User: Here is a 64-residue minibinder and its target, a putative bacterial nucleic-acid-binding protein containing a zinc ribbon. How does the starting design sit?

Target: MTTERDYGRLLTQTFSTPMPYEWSIGKYGSVFFHEIKEHQRFVGIRCPQCGKVYVPPRRLCAPCWNEMEEFVALPNMGTIMAFSVVNYPFPDPATGVQRPIPYTYGCIRIDGSDNIFYHVINETNVEKIAVGMKVEAVFRDKEEMQGNIQDIKHFRILD

Starting design: GEVRVELEIPDPDDEDDEDDDDRWQIIEQVIRADDPEDALRLALLLFPPFAAANGGRIELRLRS

In silico complex, binder last:
């Protein structure tokens, strides 16, 4: 997709997406969800060449074409880099199930990582949300953990 | 930064089986971001699965 040809609209894209709620569970996804389920913490993975830390973990650092092996524990906090208060009943991109509206979806940079983590923020009043605010993950109770992305209930804004 | 996203989605109330016009509704969502690339990534995450599932199209318009 290119944004350089915006004459009031971008190029039309038609997506044939895998269902968004079906995660490809490999070694790296298994580690991520295990650490949330058992220890209520995020882990990322570090590229040995450029040092970037990705969350969730993945096999390859695309710019470097290196396989990554070093898992890194990360704090449960981050910073809002972007957000949208969603007012139309789109399916939740993480689960494919419709959320009650309004809901807020955000680009969150988890502290210590170098990429964007996408998730729900539990504040829906647009006047109470700003880019740059600090957030913290709120997890399911341990008894309710299922080993999937919904184990993270939402991010809450820290004062 | 504010970015407006317009979605062209088939009119859900089109009950006519005639082959008249393609009726589209425009749905507008606002994304707040300082970096336009973060806004674009969020838009691409939130809206394409819905558009694909409903035969719709997405028009992303960056407004300053």
């Amino acid at each position: 997709m290119t944004t350089e040809r915006d004459y009031g609209r971008l190029l039309t894209q038609t997506f044939s997406t895998p269902m968004p709620y079906e995660w490809s569970i490999g070694k790296y996804g298994s580690v991520f969800f295990h650490e949330i389920k058992e220890h209520q913490r995020f882990v990322g993975i570090r590229c040995p060449q450029c040092g970037k830390v990705y969350v969730p973990p993945r096999r390859l650092c695309a710019p470097c074409w290196n396989e990554m092996e070093e898992f890194v524990a990360l704090p449960n906090m981050g910073t809002i880099m972007a957000f949208s208060v969603v007012n139309y009943p789109f399916p939740d991109p993480a689960t494919g199930v419709q959320r009650p509206i309004p809901y807020t979806y955000g680009c969150i940079r988890i502290d210590g990582s170098d990429n964007i983590f996408y998730h729900v923020i539990n504040e829906t009043n647009v006047e109470k949300i700003a880019v740059g605010m600090k957030v913290e993950a709120v997890f399911r109770d341990k008894e309710e953990m299922q080993g999937n992305i919904q184990d993270i209930k939402h991010f809450r804004i820290l004062d | 930064g504010e970015v407006r996203v317009e979605l062209e989605i088939p009119d859900p109330d089109d009950e006519d089986d005639e082959d008249d016009d393609d009726r589209w509704q425009i749905i507008e969502q606002v994304i707040r971001a300082d970096d336009p690339e973060d806004a674009l990534r969020l838009a691409l995450l939130l809206f394409p699965p819905f558009a694909a599932a409903n035969g719709g199209r997405i028009e992303l318009r960056l407004r300053s």

Model: Every structure and effect here is a prediction, with no binding measurements behind it. The binder's second strand runs along a target strand, with Arg32 hydrogen-bonded backbone to backbone with target Phe83, and Val30 bonded to target Ser84. From the binder's helix, Leu42 rests on target Ala82, Phe83 and Cys107. Binder Ile27, Phe47 and Phe50 meet a target loop carrying Tyr88, Phe90 and Pro91.

User: What happens in a trial with isoleucine in place of Ala33 and serine in place of Phe50?

Model: The predicted effect is strongly negative, with no reliable placement of the binder. Serine gives up the ring that covered target Tyr88, Phe90 and Pro91, while isoleucine may crowd target Ala82. Either could be responsible.

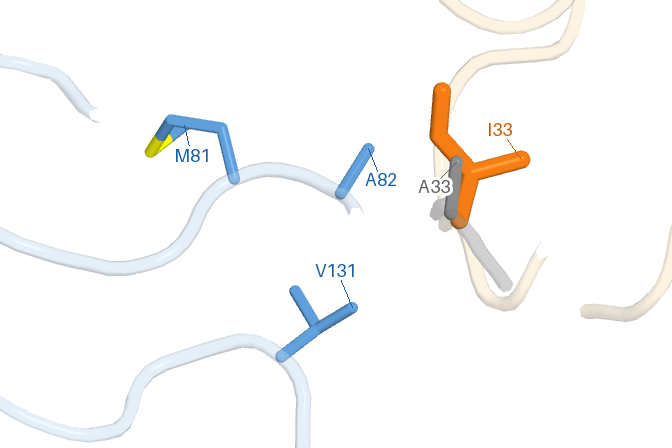
Isoleucine in place of Ala33 near target Met81, Ala82 and Val131, with the old side chain gray, the new one orange and target residues blue. The close-ups each come from a single predicted structure, whose polar contacts are dashed; some don't hold up in repeat predictions, and the text doesn't count them.

User: Back on the starting design, what about phenylalanine in place of Leu42, proline in place of Phe47, asparagine in place of Phe50 and glutamate in place of Leu60?

Model: Predicted affinity falls sharply, and the pose becomes uncertain. Both rings that touched target Phe90 are gone, proline may distort the helix, and phenylalanine may not fit where leucine met target Ala82 and Cys107.

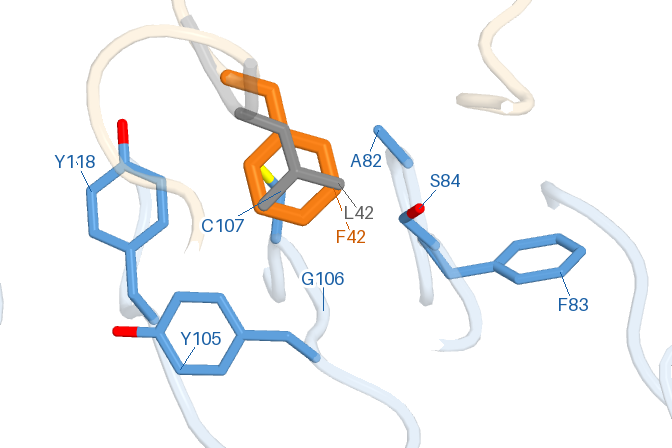
Phenylalanine in place of Leu42 among target Ala82, Phe83 and Cys107.

User: And asparagine in place of Gln29, glutamate in place of Asp34, tyrosine in place of Leu42 and leucine in place of Phe47?

Model: These are predicted to impair binding severely, leaving no dependable pose. Position 42 again receives a bulky ring, and the shorter asparagine may miss the target backbone that Gln29 bonded at Val85 and Asn87.

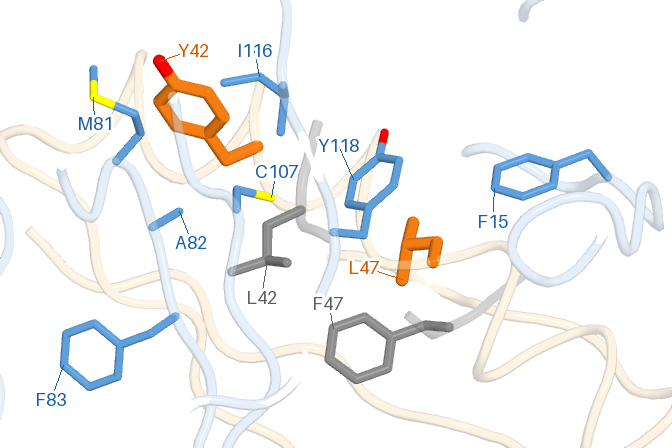
Tyrosine in place of Leu42 and leucine in place of Phe47, with target Phe15, Ala82, Phe83 and Cys107.

User: How about isoleucine in place of Leu7 and methionine in place of Leu60?

Model: The predicted effect is positive, and this becomes the working design. The contacts don't explain it: Ile7 only grazes target Phe90, which leucine lay against, and position 60 has no lasting target contact either way.

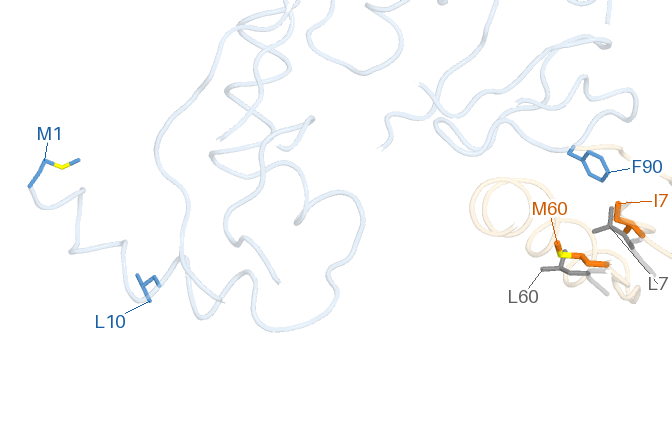
Methionine in place of Leu60 and isoleucine in place of Leu7, with target Met1, Leu10 and Phe90.

User: What comes of tyrosine in place of Arg32, glutamate in place of Leu45 and arginine in place of Glu59?

Model: Predicted affinity rises, so all three carry forward. Tyr32 keeps the backbone pairing with target Phe83 and also reaches target Val126, plausibly because a ring suits that nonpolar patch. Glu45 retains target Tyr118 but lets go of Pro93 and Tyr105, while Arg59 makes no stable contact. Binder Arg41 also gains target Tyr118. No single mutation can take the credit.

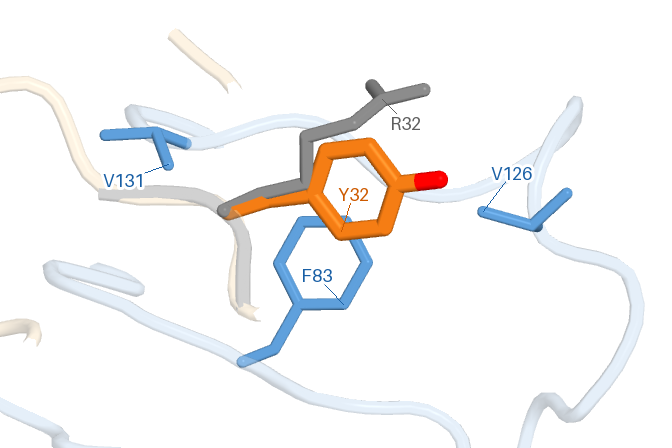
Tyrosine in place of Arg32 beside target Phe83, Val126 and Val131.

User: Take methionine in place of Ile27, valine in place of Tyr32, leucine in place of Ala33 and isoleucine in place of Phe47.

Model: The predicted effect is heavily negative, and the binder finds no convincing position. Valine probably cannot span target Phe83 and Val126 as tyrosine did, and leucine may be too large beside target Ala82.

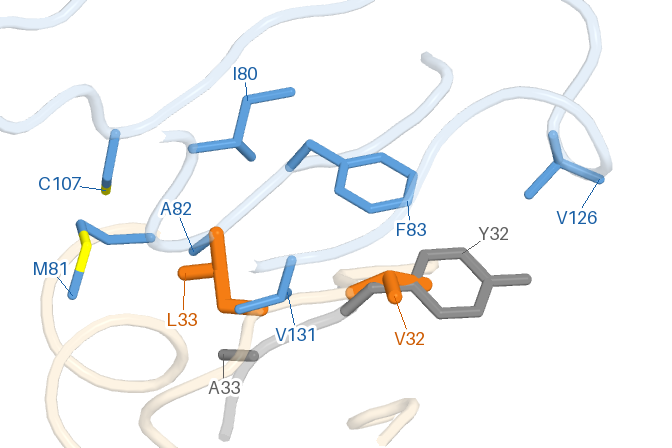
Valine in place of Tyr32 and leucine in place of Ala33, laid onto the earlier pose near target Ala82, Phe83 and Val126.

User: What of phenylalanine in place of Leu44, arginine in place of Pro48, alanine in place of Ile58 and glutamine in place of Ser64?

Model: This set is predicted to improve binding and joins the working design. None of these positions holds the target before or after, so the effect seems indirect; removing a proline may relax the helix. The pose shifts, bringing binder Arg41 onto target Ile116, Pro49 onto target Phe90 and Ala53 onto target Pro91, although binder Gln29 loses its bonds to the target backbone.

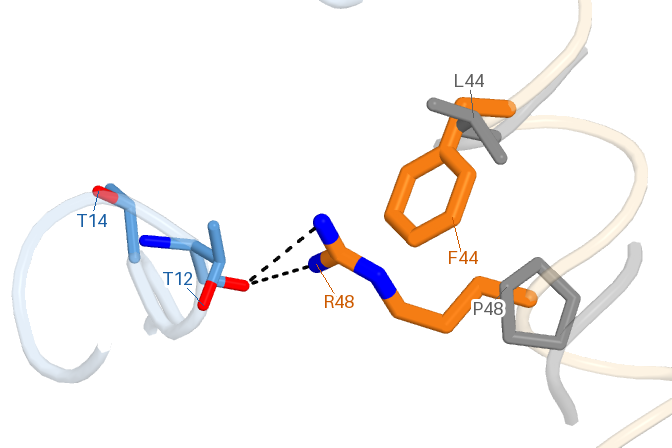
Phenylalanine in place of Leu44 and arginine in place of Pro48, with target Thr12 and Thr14.

User: And tyrosine in place of Glu45 with glutamate in place of Leu46?

Model: Predicted affinity falls, so neither is kept. Tyr45 adds contact with target Tyr105, while Glu46 leaves that ring to hydrogen-bond with target Ser84. The binder shifts and its Ala53 leaves target Pro91. Burying a charge may cost more than the new bond repays.

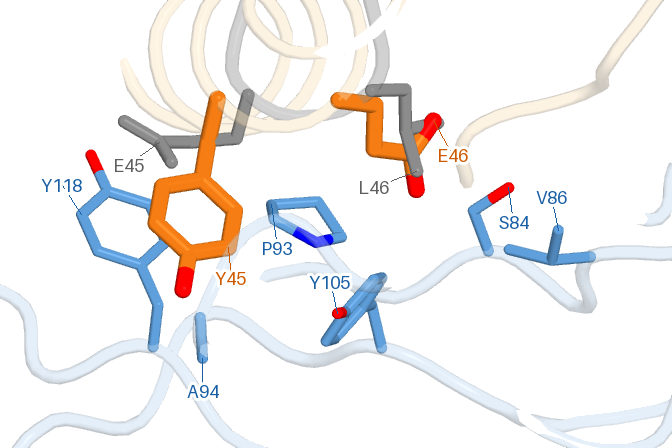
Glutamate in place of Leu46 and tyrosine in place of Glu45, near target Ser84, Tyr105 and Tyr118.

User: What does alanine in place of Glu28 do alongside isoleucine in place of Phe50?

Model: The predicted effect is about neutral, and the working design stands. Glu28 only brushed target Tyr88, so there is little to lose. In a shifted pose, Ile50 meets target Phe90 rather than Pro91, suggesting that another hydrophobic side chain can serve this loop.

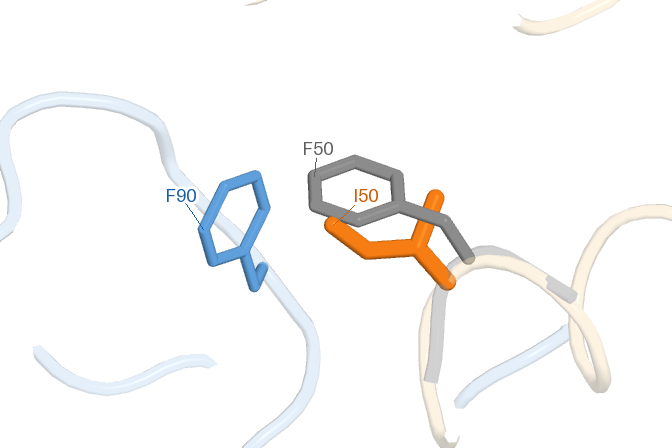
Isoleucine in place of Phe50 beside target Phe90, with the old binder laid onto the new pose.

User: How do threonine in place of Ile27, tyrosine in place of Arg41 and isoleucine in place of Arg48 fare?

Model: Predicted affinity falls steeply. Arg41 lay along target Ile116 and Tyr118, whereas tyrosine merely skims the latter; a long, flexible chain may fit better there. Thr27 still meets target Tyr88, but with less nonpolar surface, and position 48 stays clear of the target.

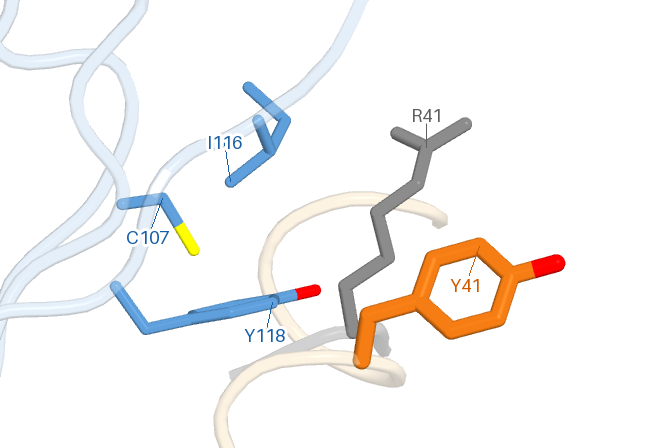
Tyrosine in place of Arg41 near target Cys107, Ile116 and Tyr118.

User: What about phenylalanine in place of Tyr32 and arginine in place of Pro49?

Model: Predicted affinity holds roughly level, and neither is adopted. Phe32 keeps target Phe83 but loses Val126. Arg49 trades target Phe90 and Pro91 for a hydrogen bond and contact with Tyr105. Gains and losses may cancel.

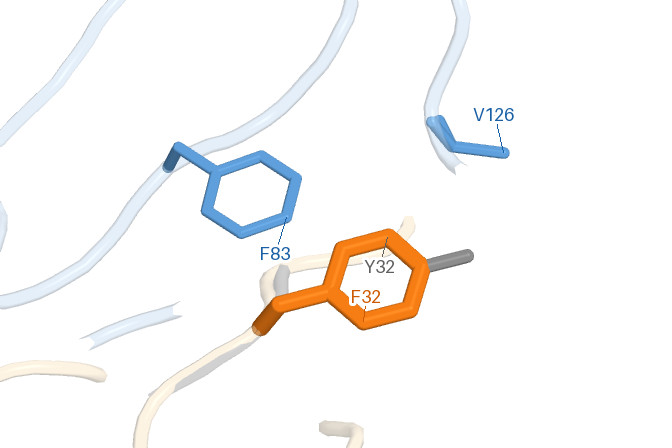
Phenylalanine in place of Tyr32 beside target Phe83 and Val126.

User: Consider leucine in place of Ile27, tyrosine in place of Asp38, proline in place of Leu42 and tyrosine in place of Phe50.

Model: Together they are predicted to impair binding greatly. Pro42 loses target Ala82, Phe83 and Gly106 and may bend the helix, while Leu27 slips off target Tyr88. Tyr38 settles against target Met81 and Ile116, and Tyr50 swaps target Pro91 for a bond to the Pro89 backbone, but these apparently cannot compensate.

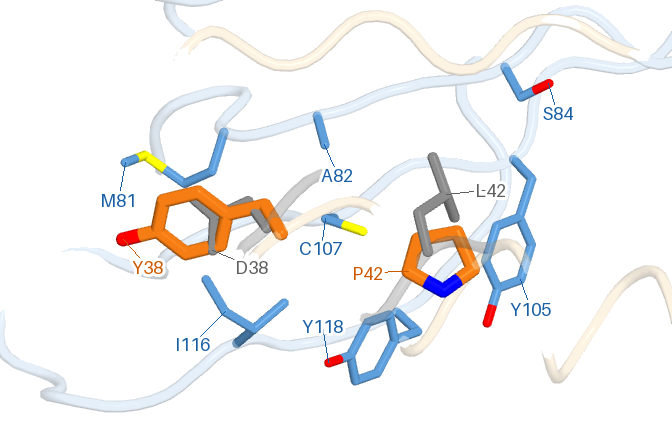
Proline in place of Leu42 and tyrosine in place of Asp38, with target Met81, Ala82, Cys107 and Ile116.

User: And phenylalanine in place of Tyr32, isoleucine in place of Arg41, tyrosine in place of Glu45 and isoleucine in place of Asn54?

Model: A large negative effect is predicted. Phe32 preserves tyrosine's contacts, Tyr45 adds target Pro93 and Tyr105, and Ile54 stays off the target. However, Ile41 no longer reaches target Ile116, and the shifted pose pulls binder Leu42 from target Tyr105 and Gly106, which may matter more.

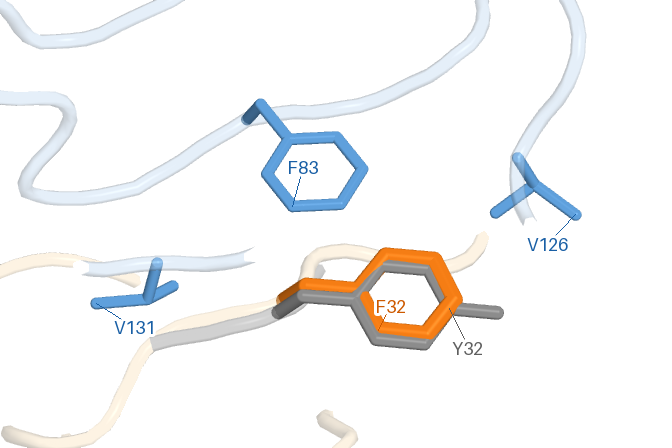
Phenylalanine in place of Tyr32 with target Phe83, Val126 and Val131.

User: What follows from aspartate in place of Arg48 and arginine in place of Pro49?

Model: Binding is predicted to change little, so the working design stays. Asp48 makes no lasting contact. Arg49 forms a salt bridge with target Asp92 and a hydrogen bond with Tyr105, but binder Phe50 and Ala53 both leave target Pro91. Polar gains again seem only to offset lost nonpolar contact.

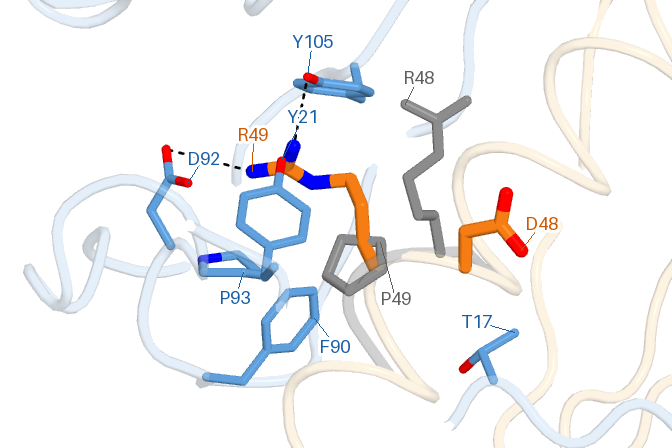
Arginine in place of Pro49 and aspartate in place of Arg48 near target Asp92 and Tyr105, with the old binder laid onto the new pose.

User: How about glutamine in place of Ile27 and lysine in place of Ala53?

Model: Predicted affinity falls a long way. Gln27 still touches target Tyr88, but offers its ring a polar partner. Lysine only glances off target Pro91 and Gln98, where alanine sat snugly against the proline. The binder moves, and its Arg41 loses target Ile116.

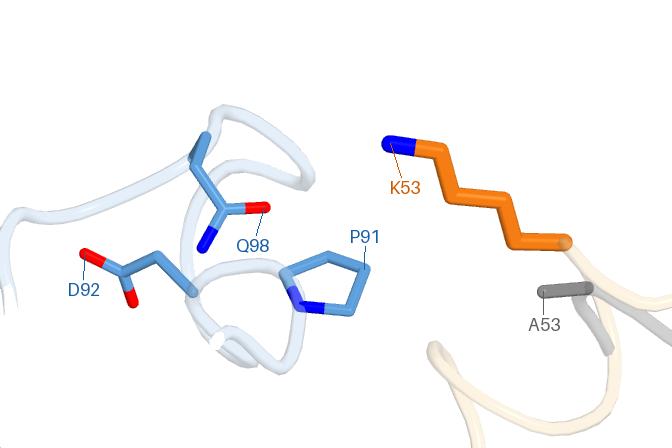
Lysine in place of Ala53 near target Pro91, Asp92 and Gln98.

User: What happens with phenylalanine in place of Ile27, valine in place of Gln29, valine in place of Glu45 and serine in place of Arg48?

Model: The predicted effect is negative. Phe27 adds target Phe90 and Val45 adds target Pro93 and Tyr105, while Ser48 hardly reaches the target. Val29 gives up target Val86, and the binder's hold on target Ile116 and Pro91 loosens, which may outweigh the additions.

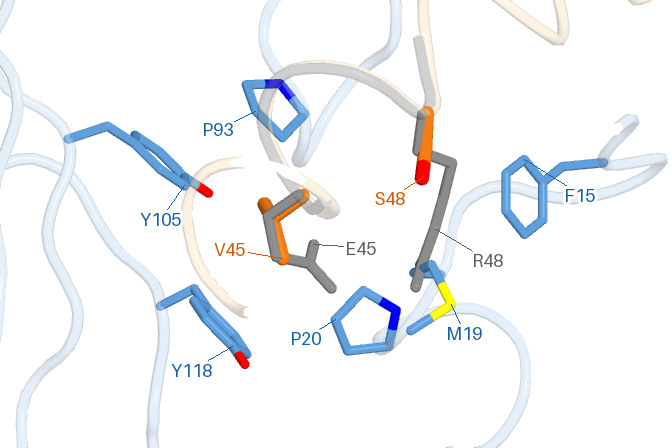
Valine in place of Glu45 and serine in place of Arg48 near target Met19, Pro93, Tyr105 and Tyr118, with the old binder laid onto the new pose.

User: And phenylalanine in place of Gln29 with methionine in place of Pro49?

Model: These are predicted to improve binding, and both enter the working design. Met49 keeps target Phe90 and Pro91 while adding Tyr105, so its flexible nonpolar chain seems to bridge surfaces that proline and arginine reached separately. Phe29 only lightly meets target Ser84 and Val85. The pose also shifts, bringing binder Ile9 and Gln25 onto target Tyr88, so either mutation could contribute.

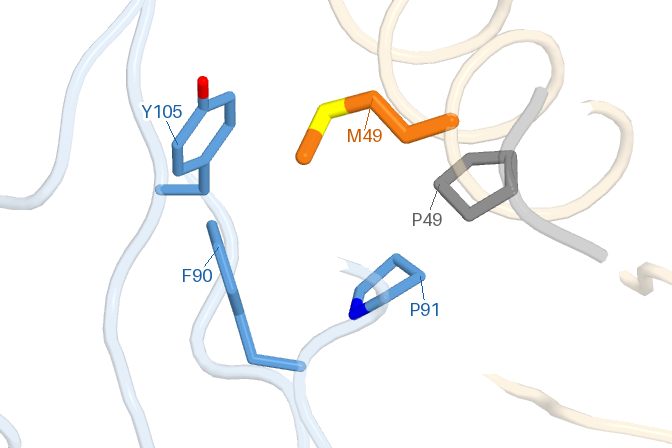
Methionine in place of Pro49 among target Phe90, Pro91 and Tyr105.

User: What about phenylalanine in place of Tyr32, leucine in place of Arg41, arginine in place of Leu42 and aspartate in place of Phe50?

Model: Predicted affinity falls drastically, with no trustworthy pose. Charges at two hydrophobic contacts are the likely cause: Leu42 nestled against target Ala82, Phe83 and Cys107, and Phe50 against target Tyr88 and Pro91.

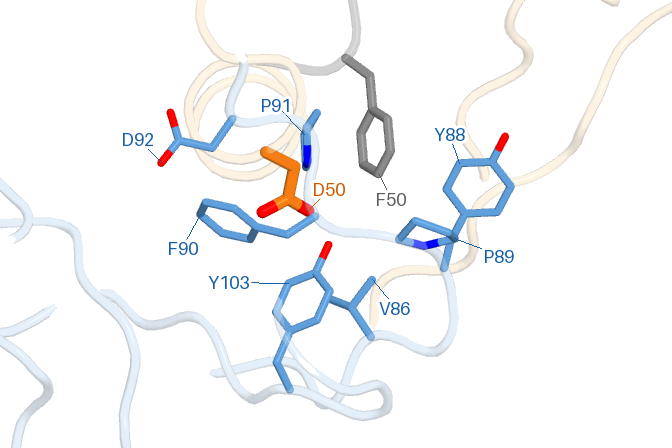
Aspartate in place of Phe50, laid onto the earlier pose near target Tyr88, Phe90 and Pro91.

User: And tryptophan in place of Tyr32, isoleucine in place of Asp34, methionine in place of Glu45 and phenylalanine in place of Ala53?

Model: The set is predicted to impair binding substantially. Trp32 keeps the old contacts, Ile34 adds backbone pairing with target Met81, Met45 adds target Tyr105, and Phe53 adds target Phe90 and Pro93. The pose shifts and binder Gln25 loses its hydrogen bond and contact with target Tyr88, but the contacts do not readily explain so large a drop.

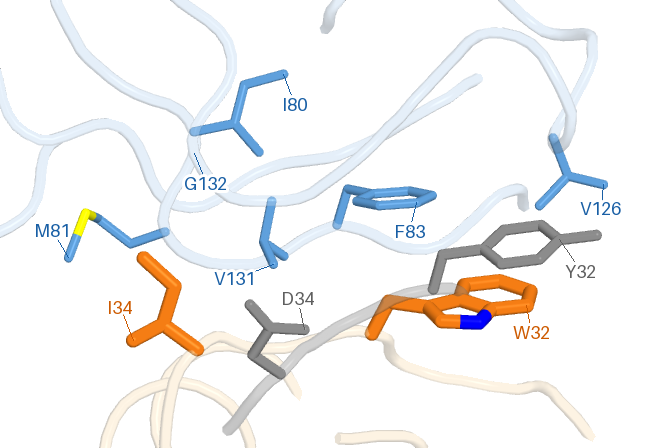
Tryptophan in place of Tyr32 and isoleucine in place of Asp34, with target Met81, Phe83, Val126 and Val131.

User: Which design comes out best, and what does this target want?

Model: The working design that gained Phe29 and Met49 is best, with a confidently modelled interface and predicted binding far better than at the start.

Final design: GEVRVEIEIPDPDDEDDEDDDDRWQIIEFVIYADDPEDALRLAFELFRMFAAANGGRARMRLRQ

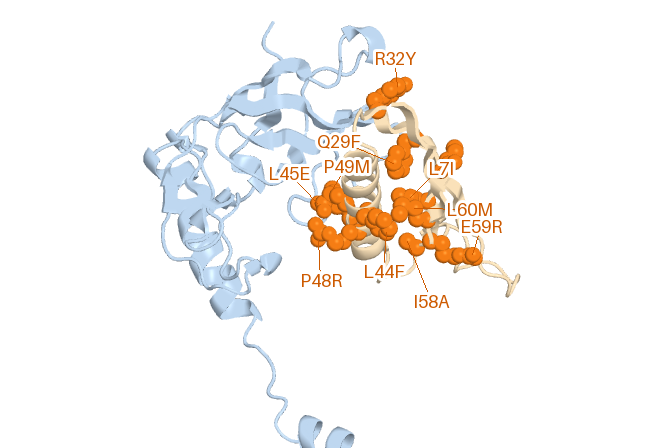
The final complex, with the target pale blue, the binder pale orange and side chains that differ from the start as orange spheres.

The predictions favor a binder strand paired with target Phe83 and Ser84, with an aromatic residue at position 32 reaching target Val126 and a small alanine at 33 beside target Ala82. In the helix, they favor leucine at 42 against target Ala82, Phe83 and Tyr105 through Cys107, arginine at 41 along target Ile116 and Tyr118, and leucine at 46 on target Tyr105. The target's loop from Tyr88 to Pro91 suits mostly nonpolar partners: isoleucine at 27, methionine at 49, phenylalanine or isoleucine at 50 and alanine at 53.

They disfavor rings, proline or charge at binder position 42, polar residues at 27 or 50, replacing Arg41, and extra bulk at 33 or 53, though these mutations always come with others. Added contacts alone are no guide: every hydrophobic replacement of Glu45 touches more of the target, yet belongs to a design predicted to bind less well.